Side-chain changes in a nanobody against oyster sulfhydryl light chain

The only tryptophan in this target sequence, the sulfhydryl light chain of oysters (Ostreidae), sat in a mostly helical site among methionines, other hydrophobic residues and lysines. All structures and binding effects described here were predicted by computer, and none was measured in an experiment.

Target: MSKVEETRKMWSEKFDSFDTSGNGELTVNELKAALVGMGANLTDQEIAAIFSDIDGDGSKAISKDEFIREMTKKNRQDAFKEFFNANDTDGSGALTADEIRKFAEMDSESSVEEILKQCDANSDGKITLEEFLKGIDG

Starting nanobody: QLQLVESGGGLVQAGGSMRLSCAASRNSFILYAGWHRQAPGKQRELVAKIEGGRTDYADSVKGRFTISRDNTKNTVYLQMNSLKVEDTAVYYCAALLFVPGGLYWGQGTQVTVSS

Co-folded model of the target and the binder:
Amino acid sequence: MSKVEETRKMWSEKFDSFDTSGNGELTVNELKAALVGMGANLTDQEIAAIFSDIDGDGSKAISKDEFIREMTKKNRQDAFKEFFNANDTDGSGALTADEIRKFAEMDSESSVEEILKQCDANSDGKITLEEFLKGIDG
Amino acid sequence: QLQLVESGGGLVQAGGSMRLSCAASRNSFILYAGWHRQAPGKQRELVAKIEGGRTDYADSVKGRFTISRDNTKNTVYLQMNSLKVEDTAVYYCAALLFVPGGLYWGQGTQVTVSS
Repeated sequence: MSKVEETRKMWSEKFDSFDTSGNGELTVNELKAALVGMGANLTDQEIAAIFSDIDGDGSKAISKDEFIREMTKKNRQDAFKEFFNANDTDGSGALTADEIRKFAEMDSESSVEEILKQCDANSDGKITLEEFLKGIDG
Repeated sequence: QLQLVESGGGLVQAGGSMRLSCAASRNSFILYAGWHRQAPGKQRELVAKIEGGRTDYADSVKGRFTISRDNTKNTVYLQMNSLKVEDTAVYYCAALLFVPGGLYWGQGTQVTVSS
């Protein structure tokens, strides 16, 4: 199991523990209760801001997928940086789309095709590290 | 950028004690924290972990090592007593942080136990 997949599993279990209603969604009150119960010293304003950042569609309910995607973002970016450094054999600072698709084969980023649609290839048809990371960041 | 910073490592005689510390470089909330170690020629292994007051230890260190957390300082400790030569390793702090979300690793601190 990759480091990213281990992190997904850890956040999946944490979401389930926060979702006391068991409906597969997390309200701001459930998030507050969970964090305060674990000893967090966060204000209501800070909790509301965190909730809003995760609740990408503004539905006022965080799905499990939204939660995991947001909580794994850094680990997914780090995994791609490691992949990029290992595969930028010509030192150009860019990879082809086909080279980047090998990253998806490593089960490190399931949204690779969606991200590639948004990337601007440079003059030789390659995608820079920065452009792809911007896609992970959303 | 947020980083985990280990401190407290070094050289100690067998039978001695040492305390390692791990702190986030800025304000954050730690959901899980753990200490891992990697001895020369071996795979990295989990030594101790803490989540919400629950602790768990590798069999090789039970009764000798204690993990604890200072909730006010966002700091995790590993108290190591009755140290043995086989405890010699690079010790890494790992933490699952909520804000910002992710699994973070420190760069490691060397612990060397001499006979």

Numbering runs sequentially along each chain, with no antibody scheme. The tryptophan, target Trp11, was contacted by binder Leu31 in CDR1 and by Leu96 and Phe98 in CDR3, while Glu51 in CDR2 paired with target Lys14. Each mutant was made from, and compared with, the best design so far, called the reference. At first that was the starting nanobody.

Mutant 1 combined p.Phe98Trp, p.Val99Thr and p.Gly102Glu in CDR3. Phe98 had filled a pocket of target Trp11, Phe18, Leu31, Leu35, Ile50, Phe67 and Met71. Val99 had touched target Ile50, and Gly102 had shared a backbone hydrogen bond with target Met71. In the computational screen, the trio was predicted to weaken binding, and it was dropped. No reliable pose emerged. Extra bulk or polarity at a greasy surface may have hurt, but no single change could be blamed.

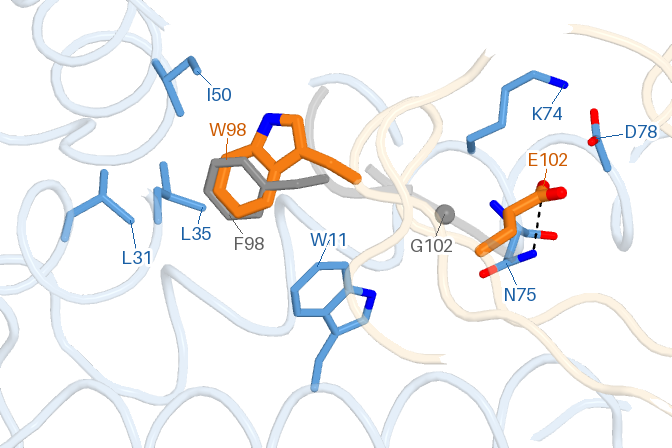
The p.Phe98Trp and p.Gly102Glu changes, with old side chains gray, new ones orange, and target residues including Trp11, Ile50 and Lys74 blue. Throughout, dashed lines are the polar contacts of just the one model drawn; the text goes by what most predictions agree on, which may be fewer bonds.

Mutant 2 carried p.Leu97Met, at a CDR3 leucine that only grazed target Trp11. Once it was introduced, the modelled binder became neither tighter nor weaker, so leucine stayed. Methionine also just brushed Trp11, suggesting that this marginal contact made little distinction between similarly sized hydrophobic side chains.

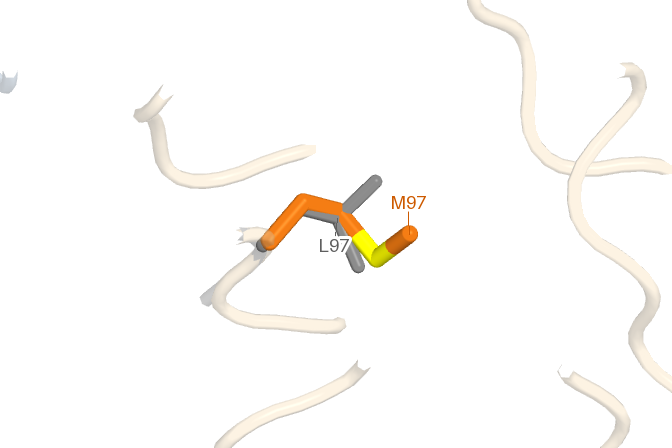
The p.Leu97Met change, with no target residue near enough to draw.

Mutant 3 reversed a CDR2 charge with p.Glu51Arg, replacing the glutamate that formed a salt bridge with target Lys14. With this change, the binder was expected to bind less tightly, and the reference stood. The complex could not be modelled with confidence, but arginine would presumably turn attraction to the lysine into repulsion.

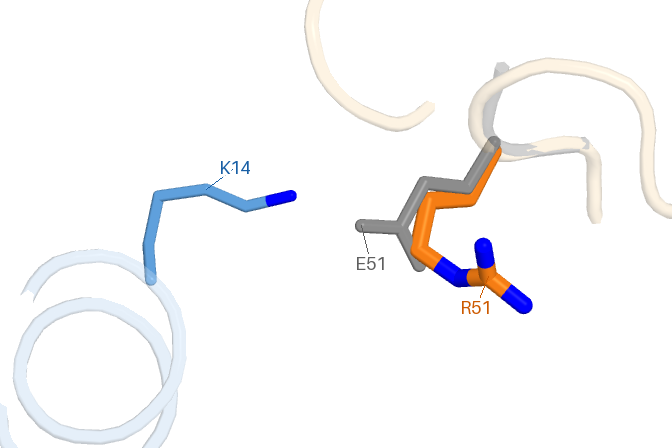
The p.Glu51Arg change laid onto the earlier design's pose, beside target Lys14.

Mutant 4 brought together p.Arg54Ser, p.Phe98Leu and p.Leu103Tyr. Arg54 in CDR2 had no lasting contact, Phe98 occupied the hydrophobic pocket, and the backbone of Leu103 in CDR3 hydrogen-bonded to target Asn75. This binder was predicted to grip the target better and became the reference, carrying all three changes forward. Tyr103 kept the backbone bond and added packing against target Thr7 and Met10, Leu98 touched only target Trp11, Leu35 and Ile50, and Ser54 found no steady partner. Binder Glu51 gained packing on Lys14, while Gly102 lost its bond to Met71. The tyrosine's broader surface or an easier fit for leucine may have helped, though this mutant could not separate them.

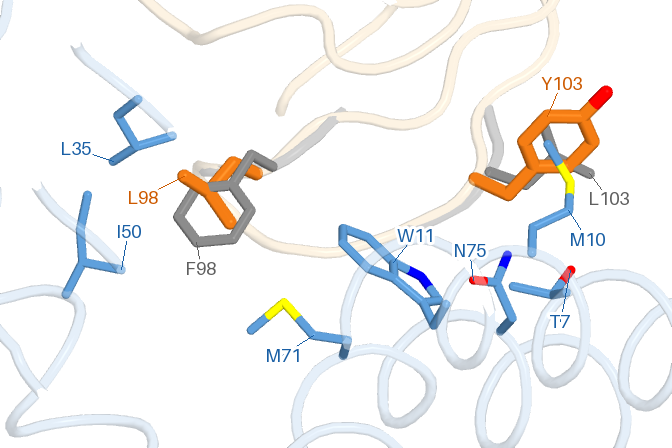
The p.Phe98Leu and p.Leu103Tyr changes among target residues including Thr7, Met10, Trp11, Leu35 and Ile50.

Mutant 5 made the change p.Tyr103Thr, removing the ring that lay against target Thr7 and Met10. This variant probably bound less strongly, by the prediction, and was set aside. It gave no trustworthy pose. A short, branched threonine would plausibly fail to cover the stretch of helix that tyrosine reached.

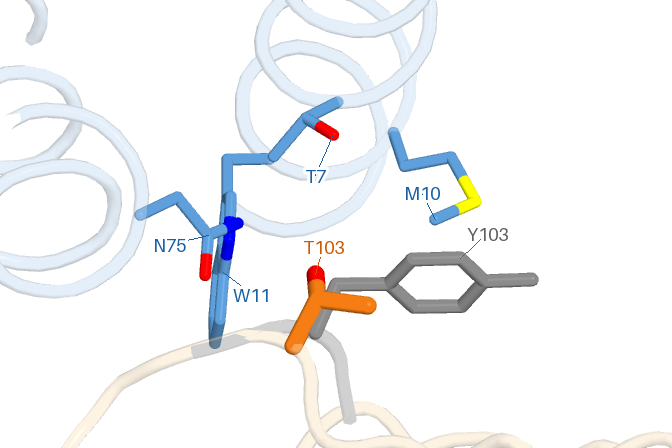
The p.Tyr103Thr change with target Thr7, Met10, Trp11 and Asn75.

Mutant 6 introduced p.Gly102Gln where the glycine lightly touched target Trp11, Met71 and Asn75. Predicted binding went far down against the reference, and glycine was kept. No dependable structure was obtained. There may have been no room for a side chain, or the loop may have needed a backbone shape that glycine adopts most easily.

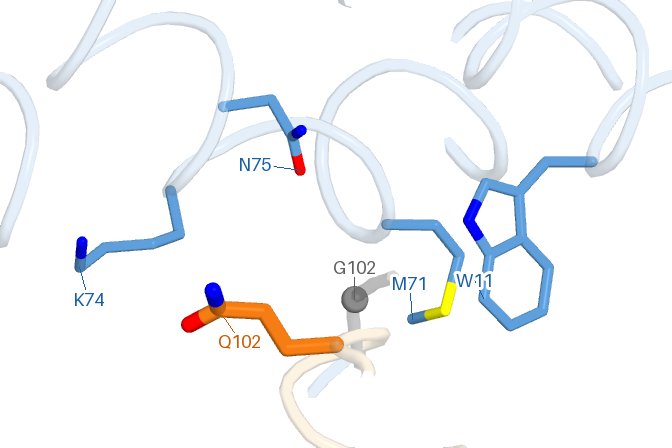
The p.Gly102Gln change with target Trp11, Met71, Lys74 and Asn75.

Mutant 7 combined p.Leu98Val, p.Tyr103Phe and p.Tyr104His. Leu98 had sat in the pocket, Tyr103 against target Thr7 and Met10, and its CDR3 neighbor Tyr104 against target Lys74. The screen predicted that the set would weaken binding greatly, and it went no further. The binding geometry was uncertain. Each change trimmed a contacting side chain, so several losses may have added up.

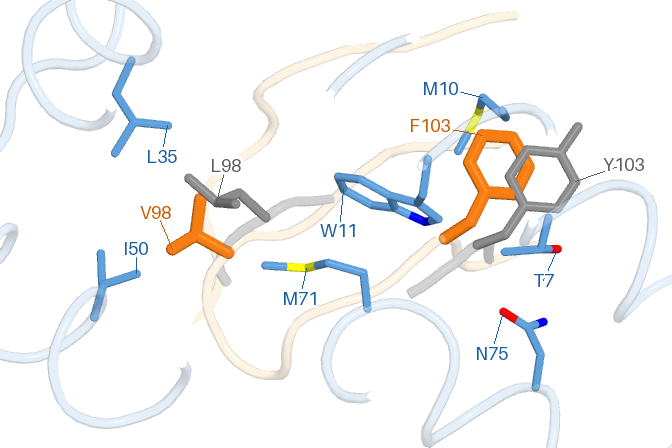
The p.Leu98Val and p.Tyr103Phe changes near target residues including Met10, Trp11, Leu35 and Ile50.

Mutant 8 carried p.Tyr103Glu, again replacing the ring on target Thr7 and Met10. With glutamate in place, the nanobody became a weaker binder in the model, so tyrosine remained. It could not be placed confidently. Together with the threonine result, this suggested that the patch preferred a large packing surface to a small polar or charged group.

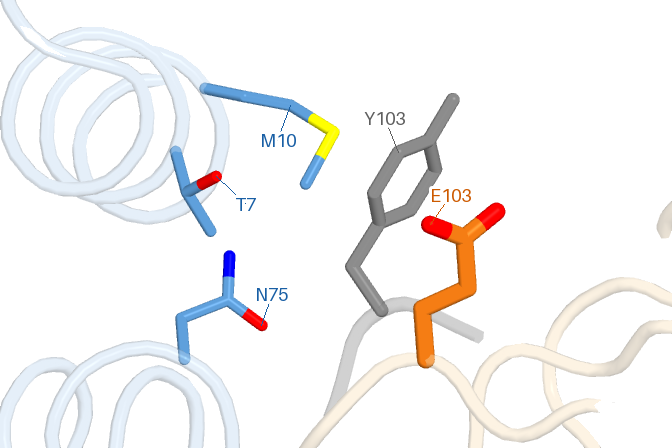
The p.Tyr103Glu change with target Thr7, Met10 and Asn75.

Mutant 9 joined p.Leu98Phe, p.Gly102Asp and p.Tyr104Gln. Leu98 had contacted target Trp11, Leu35 and Ile50, Gly102 had skimmed the surface, and Tyr104 had rested on target Lys74. The binder was expected to bind far less tightly and was discarded. No convincing pose was found. Losing Gly102 was a plausible cause, given mutant 6, but the other changes could also have contributed.

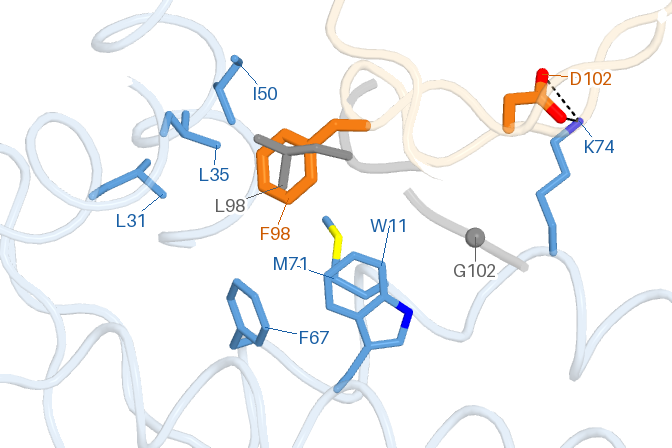
The p.Leu98Phe and p.Gly102Asp changes near target residues including Trp11, Phe67, Met71 and Lys74.

Mutant 10 shortened the CDR2 acid with p.Glu51Asp. The glutamate had both packed against target Lys14 and formed a salt bridge with it. With aspartate, the binder was computed to grip the target far better, and it became the reference. Asp51 kept the salt bridge without the packing. Elsewhere, binder framework Asn71 gained a hydrogen bond to the backbone of target Gly39, and Gly102 regained its backbone bond to target Met71. The shorter side chain may have let the nanobody settle more closely while preserving the charge pair.

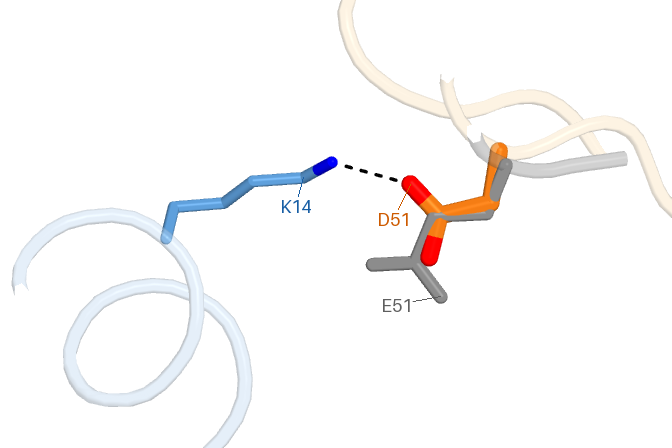
The p.Glu51Asp change beside target Lys14.

Mutant 11 added a hydroxyl in CDR1 through p.Phe29Tyr. Phe29 had nestled against target Leu35, Met38, Gly39 and Ala40. The model indicated that this variant probably bound less strongly, and it was not kept. Tyr29 hydrogen-bonded to the Met38 backbone but packed only on Ala40. Accommodating the hydroxyl apparently cost more hydrophobic contact than the new bond repaid.

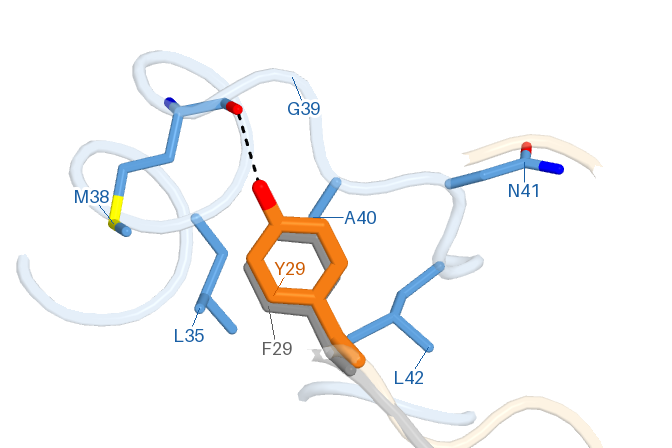
The p.Phe29Tyr change near target residues including Leu35, Met38, Gly39 and Ala40.

Mutant 12 tested p.Leu98Phe alone, at a leucine that now touched target Leu35 and Ile50. Computed binding fell far below the reference, so leucine stayed. The ring reached target Trp11, Leu31, Leu35, Ile50, Phe67 and Met71, yet binder Asn71 lost its bond to target Gly39. The fuller pocket did not explain the result, although the ring might have kept the rest of the nanobody from seating well.

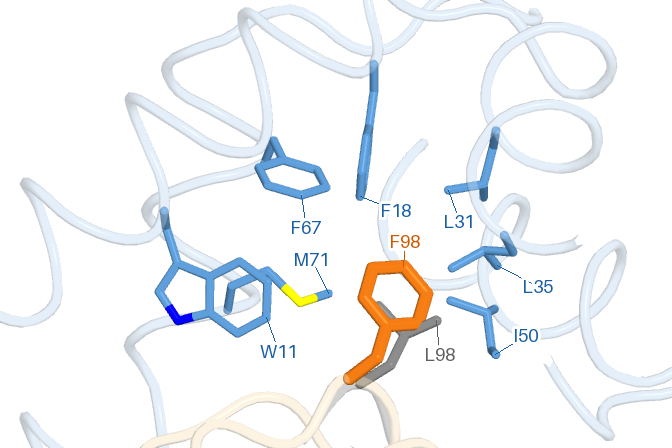
The p.Leu98Phe change with target Trp11, Phe18, Leu31, Leu35, Ile50, Phe67 and Met71.

Mutant 13 carried p.Leu96Tyr, at a CDR3 leucine lying against target Met10, Trp11 and Lys14. In the screen, this was predicted to weaken binding sharply, and the reference held. Tyr96 packed on target Thr7 and Trp11 and hydrogen-bonded to Trp11 and the Met71 backbone. The pose shifted, bringing binder Asn27, Leu98 and Val99 to target Glu46, Met71 and Asp53, respectively. Meanwhile, the Asp51 salt bridge broke, and both Phe29 and Leu98 left target Leu35. The larger ring seemed to have pushed the binder off more valuable contacts.

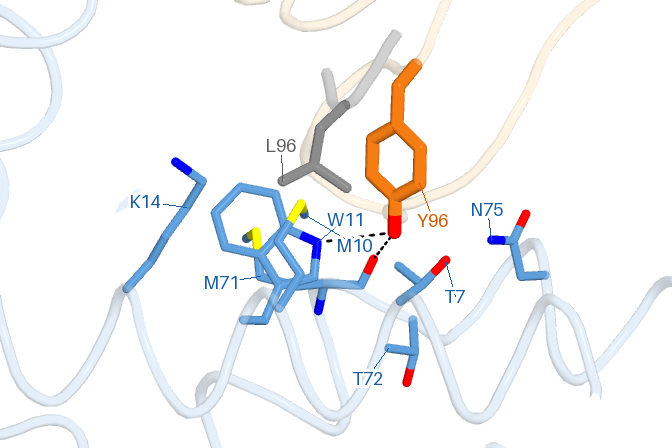
The p.Leu96Tyr change near target residues including Thr7, Met10, Trp11, Lys14 and Met71.

Mutant 14 combined p.Gly53Thr, p.Ser54Arg and p.Leu97Gly. Neither CDR2 residue had a stable target contact, and Leu97 only brushed target Trp11. Once these were introduced, the binder became weaker by prediction, and none was retained. The new residues added no contacts, but binder Leu98 lost its packing on target Ile50. Removing one glycine and adding another may have altered loop shape or flexibility, with the individual effects unresolved.

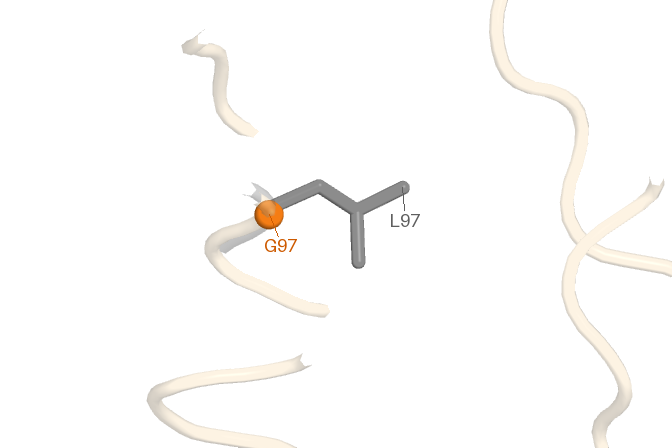
The p.Leu97Gly change, with no target residue close enough to show.

Mutant 15 comprised p.Asp51Glu, p.Leu98Phe and p.Val99Gly. Asp51 had paired with target Lys14, Leu98 had touched target Leu35 and Ile50, and Val99 had also leaned on Ile50. The binder was expected to bind much less tightly and was dropped. Glu51 kept the salt bridge and Phe98 filled the pocket, but Gly99 made no steady contact. Binder Phe29 lost target Leu35, and binder Tyr32 lost target Met10. Glu51 and Phe98 had each fared poorly in single comparisons, so any added cost of Gly99 was unclear.

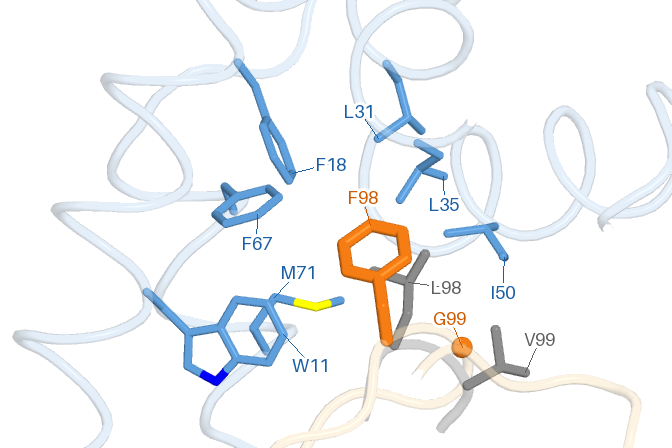
The p.Leu98Phe and p.Val99Gly changes near target residues including Trp11, Leu35, Ile50 and Phe67.

Mutant 16 used p.Phe29Asn to replace the ring on target Leu35, Met38, Gly39 and Ala40. This binder was predicted to grip the target far worse, and phenylalanine stayed. Asn29 lay against target Ala40, Asn41 and Leu42 and hydrogen-bonded to the Asn41 backbone. As with tyrosine, a polar bond appeared to be a poor trade for packing on Leu35 and Met38.

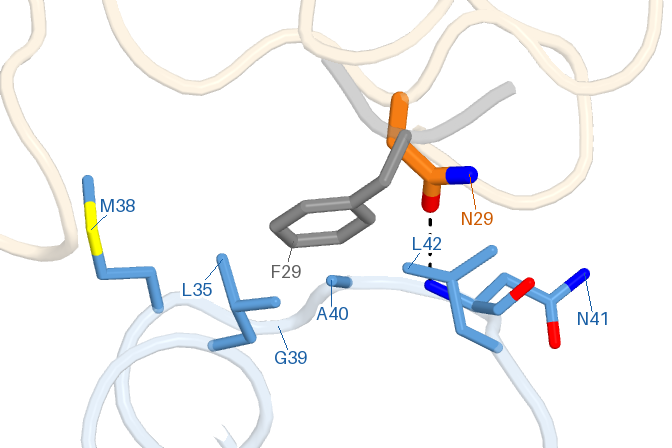
The p.Phe29Asn change with target Leu35, Met38, Gly39, Ala40, Asn41 and Leu42.

Mutant 17 combined p.Phe29Ile, p.Leu31Tyr and p.Asp51Glu. Phe29 had covered the patch around target Met38, and Asp51 had paired with target Lys14. Binder Leu31 had packed on target Trp11 and Met38, with a backbone hydrogen bond to Lys14. As modelled, the variant probably bound far less strongly, and it was discarded. Its pose was unresolved. Glu51 was already disfavored, and reshaping two CDR1 contacts may have added to the penalty.

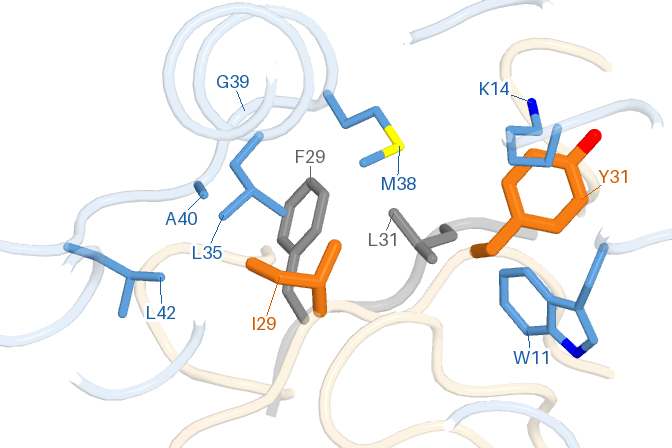
The p.Leu31Tyr and p.Phe29Ile changes near target residues including Trp11, Lys14, Leu35 and Met38.

Mutant 18 carried p.Leu31Pro, p.Leu96Glu and p.Leu97Phe. Binder Leu31 and Leu96 had both contacted target Trp11 and Lys14, while Leu97 scarcely reached Trp11. Predicted binding was far down against the reference, which stayed in place. No reliable complex emerged. Proline could have distorted CDR1, and glutamate would have put charge against the tryptophan, but neither effect was isolated.

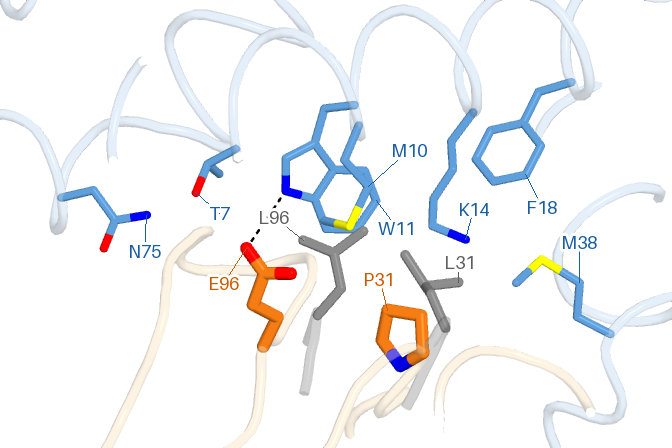
The p.Leu31Pro and p.Leu96Glu changes near target residues including Met10, Trp11, Lys14 and Met38.

The best design overall was mutant 10, carrying p.Glu51Asp, p.Arg54Ser, p.Phe98Leu and p.Leu103Tyr. It was predicted to bind far better than the starting nanobody, with moderate confidence in the modelled interface.

Final nanobody: QLQLVESGGGLVQAGGSMRLSCAASRNSFILYAGWHRQAPGKQRELVAKIDGGSTDYADSVKGRFTISRDNTKNTVYLQMNSLKVEDTAVYYCAALLLVPGGYYWGQGTQVTVSS

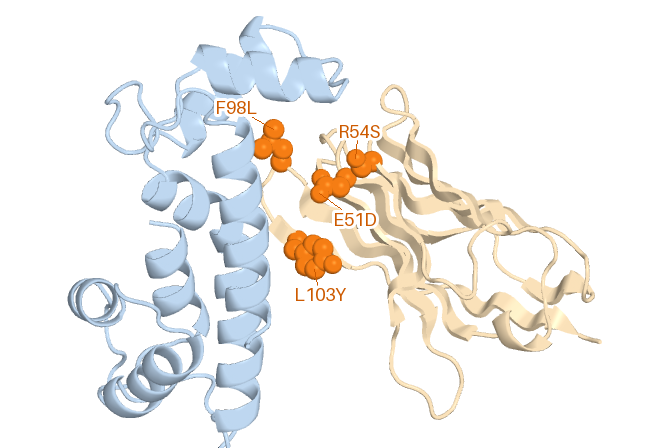
The whole final complex, with the target pale blue, the binder pale orange, and side chains that differ from the start as orange spheres.

For this target, the predictions favored hydrophobic side chains of well-matched size around a short salt bridge. That meant binder Asp51 facing target Lys14, Phe29 on target Leu35 and Met38, and binder Leu31 and Leu96 against target Trp11. At binder position 98, leucine was preferred to phenylalanine despite touching less of the pocket, and it shared target Ile50 with Val99. Further along CDR3, the predictions favored Gly102, bonded to the backbone of target Met71, and Tyr103 on target Met10. Binder Tyr32 and Tyr104 added packing, and framework Arg69 and Asn71 bonded to the target backbone at Met38 and Gly39, though these four, like Leu31 and Val99, were never changed alone.

The predictions disfavored a positive charge at binder position 51, polar groups at 29, aromatic bulk at 96 or 98, a side chain at 102, and small polar or acidic residues at 103. New hydrogen bonds or a fuller pocket did not improve predicted binding when established contacts were lost along the way.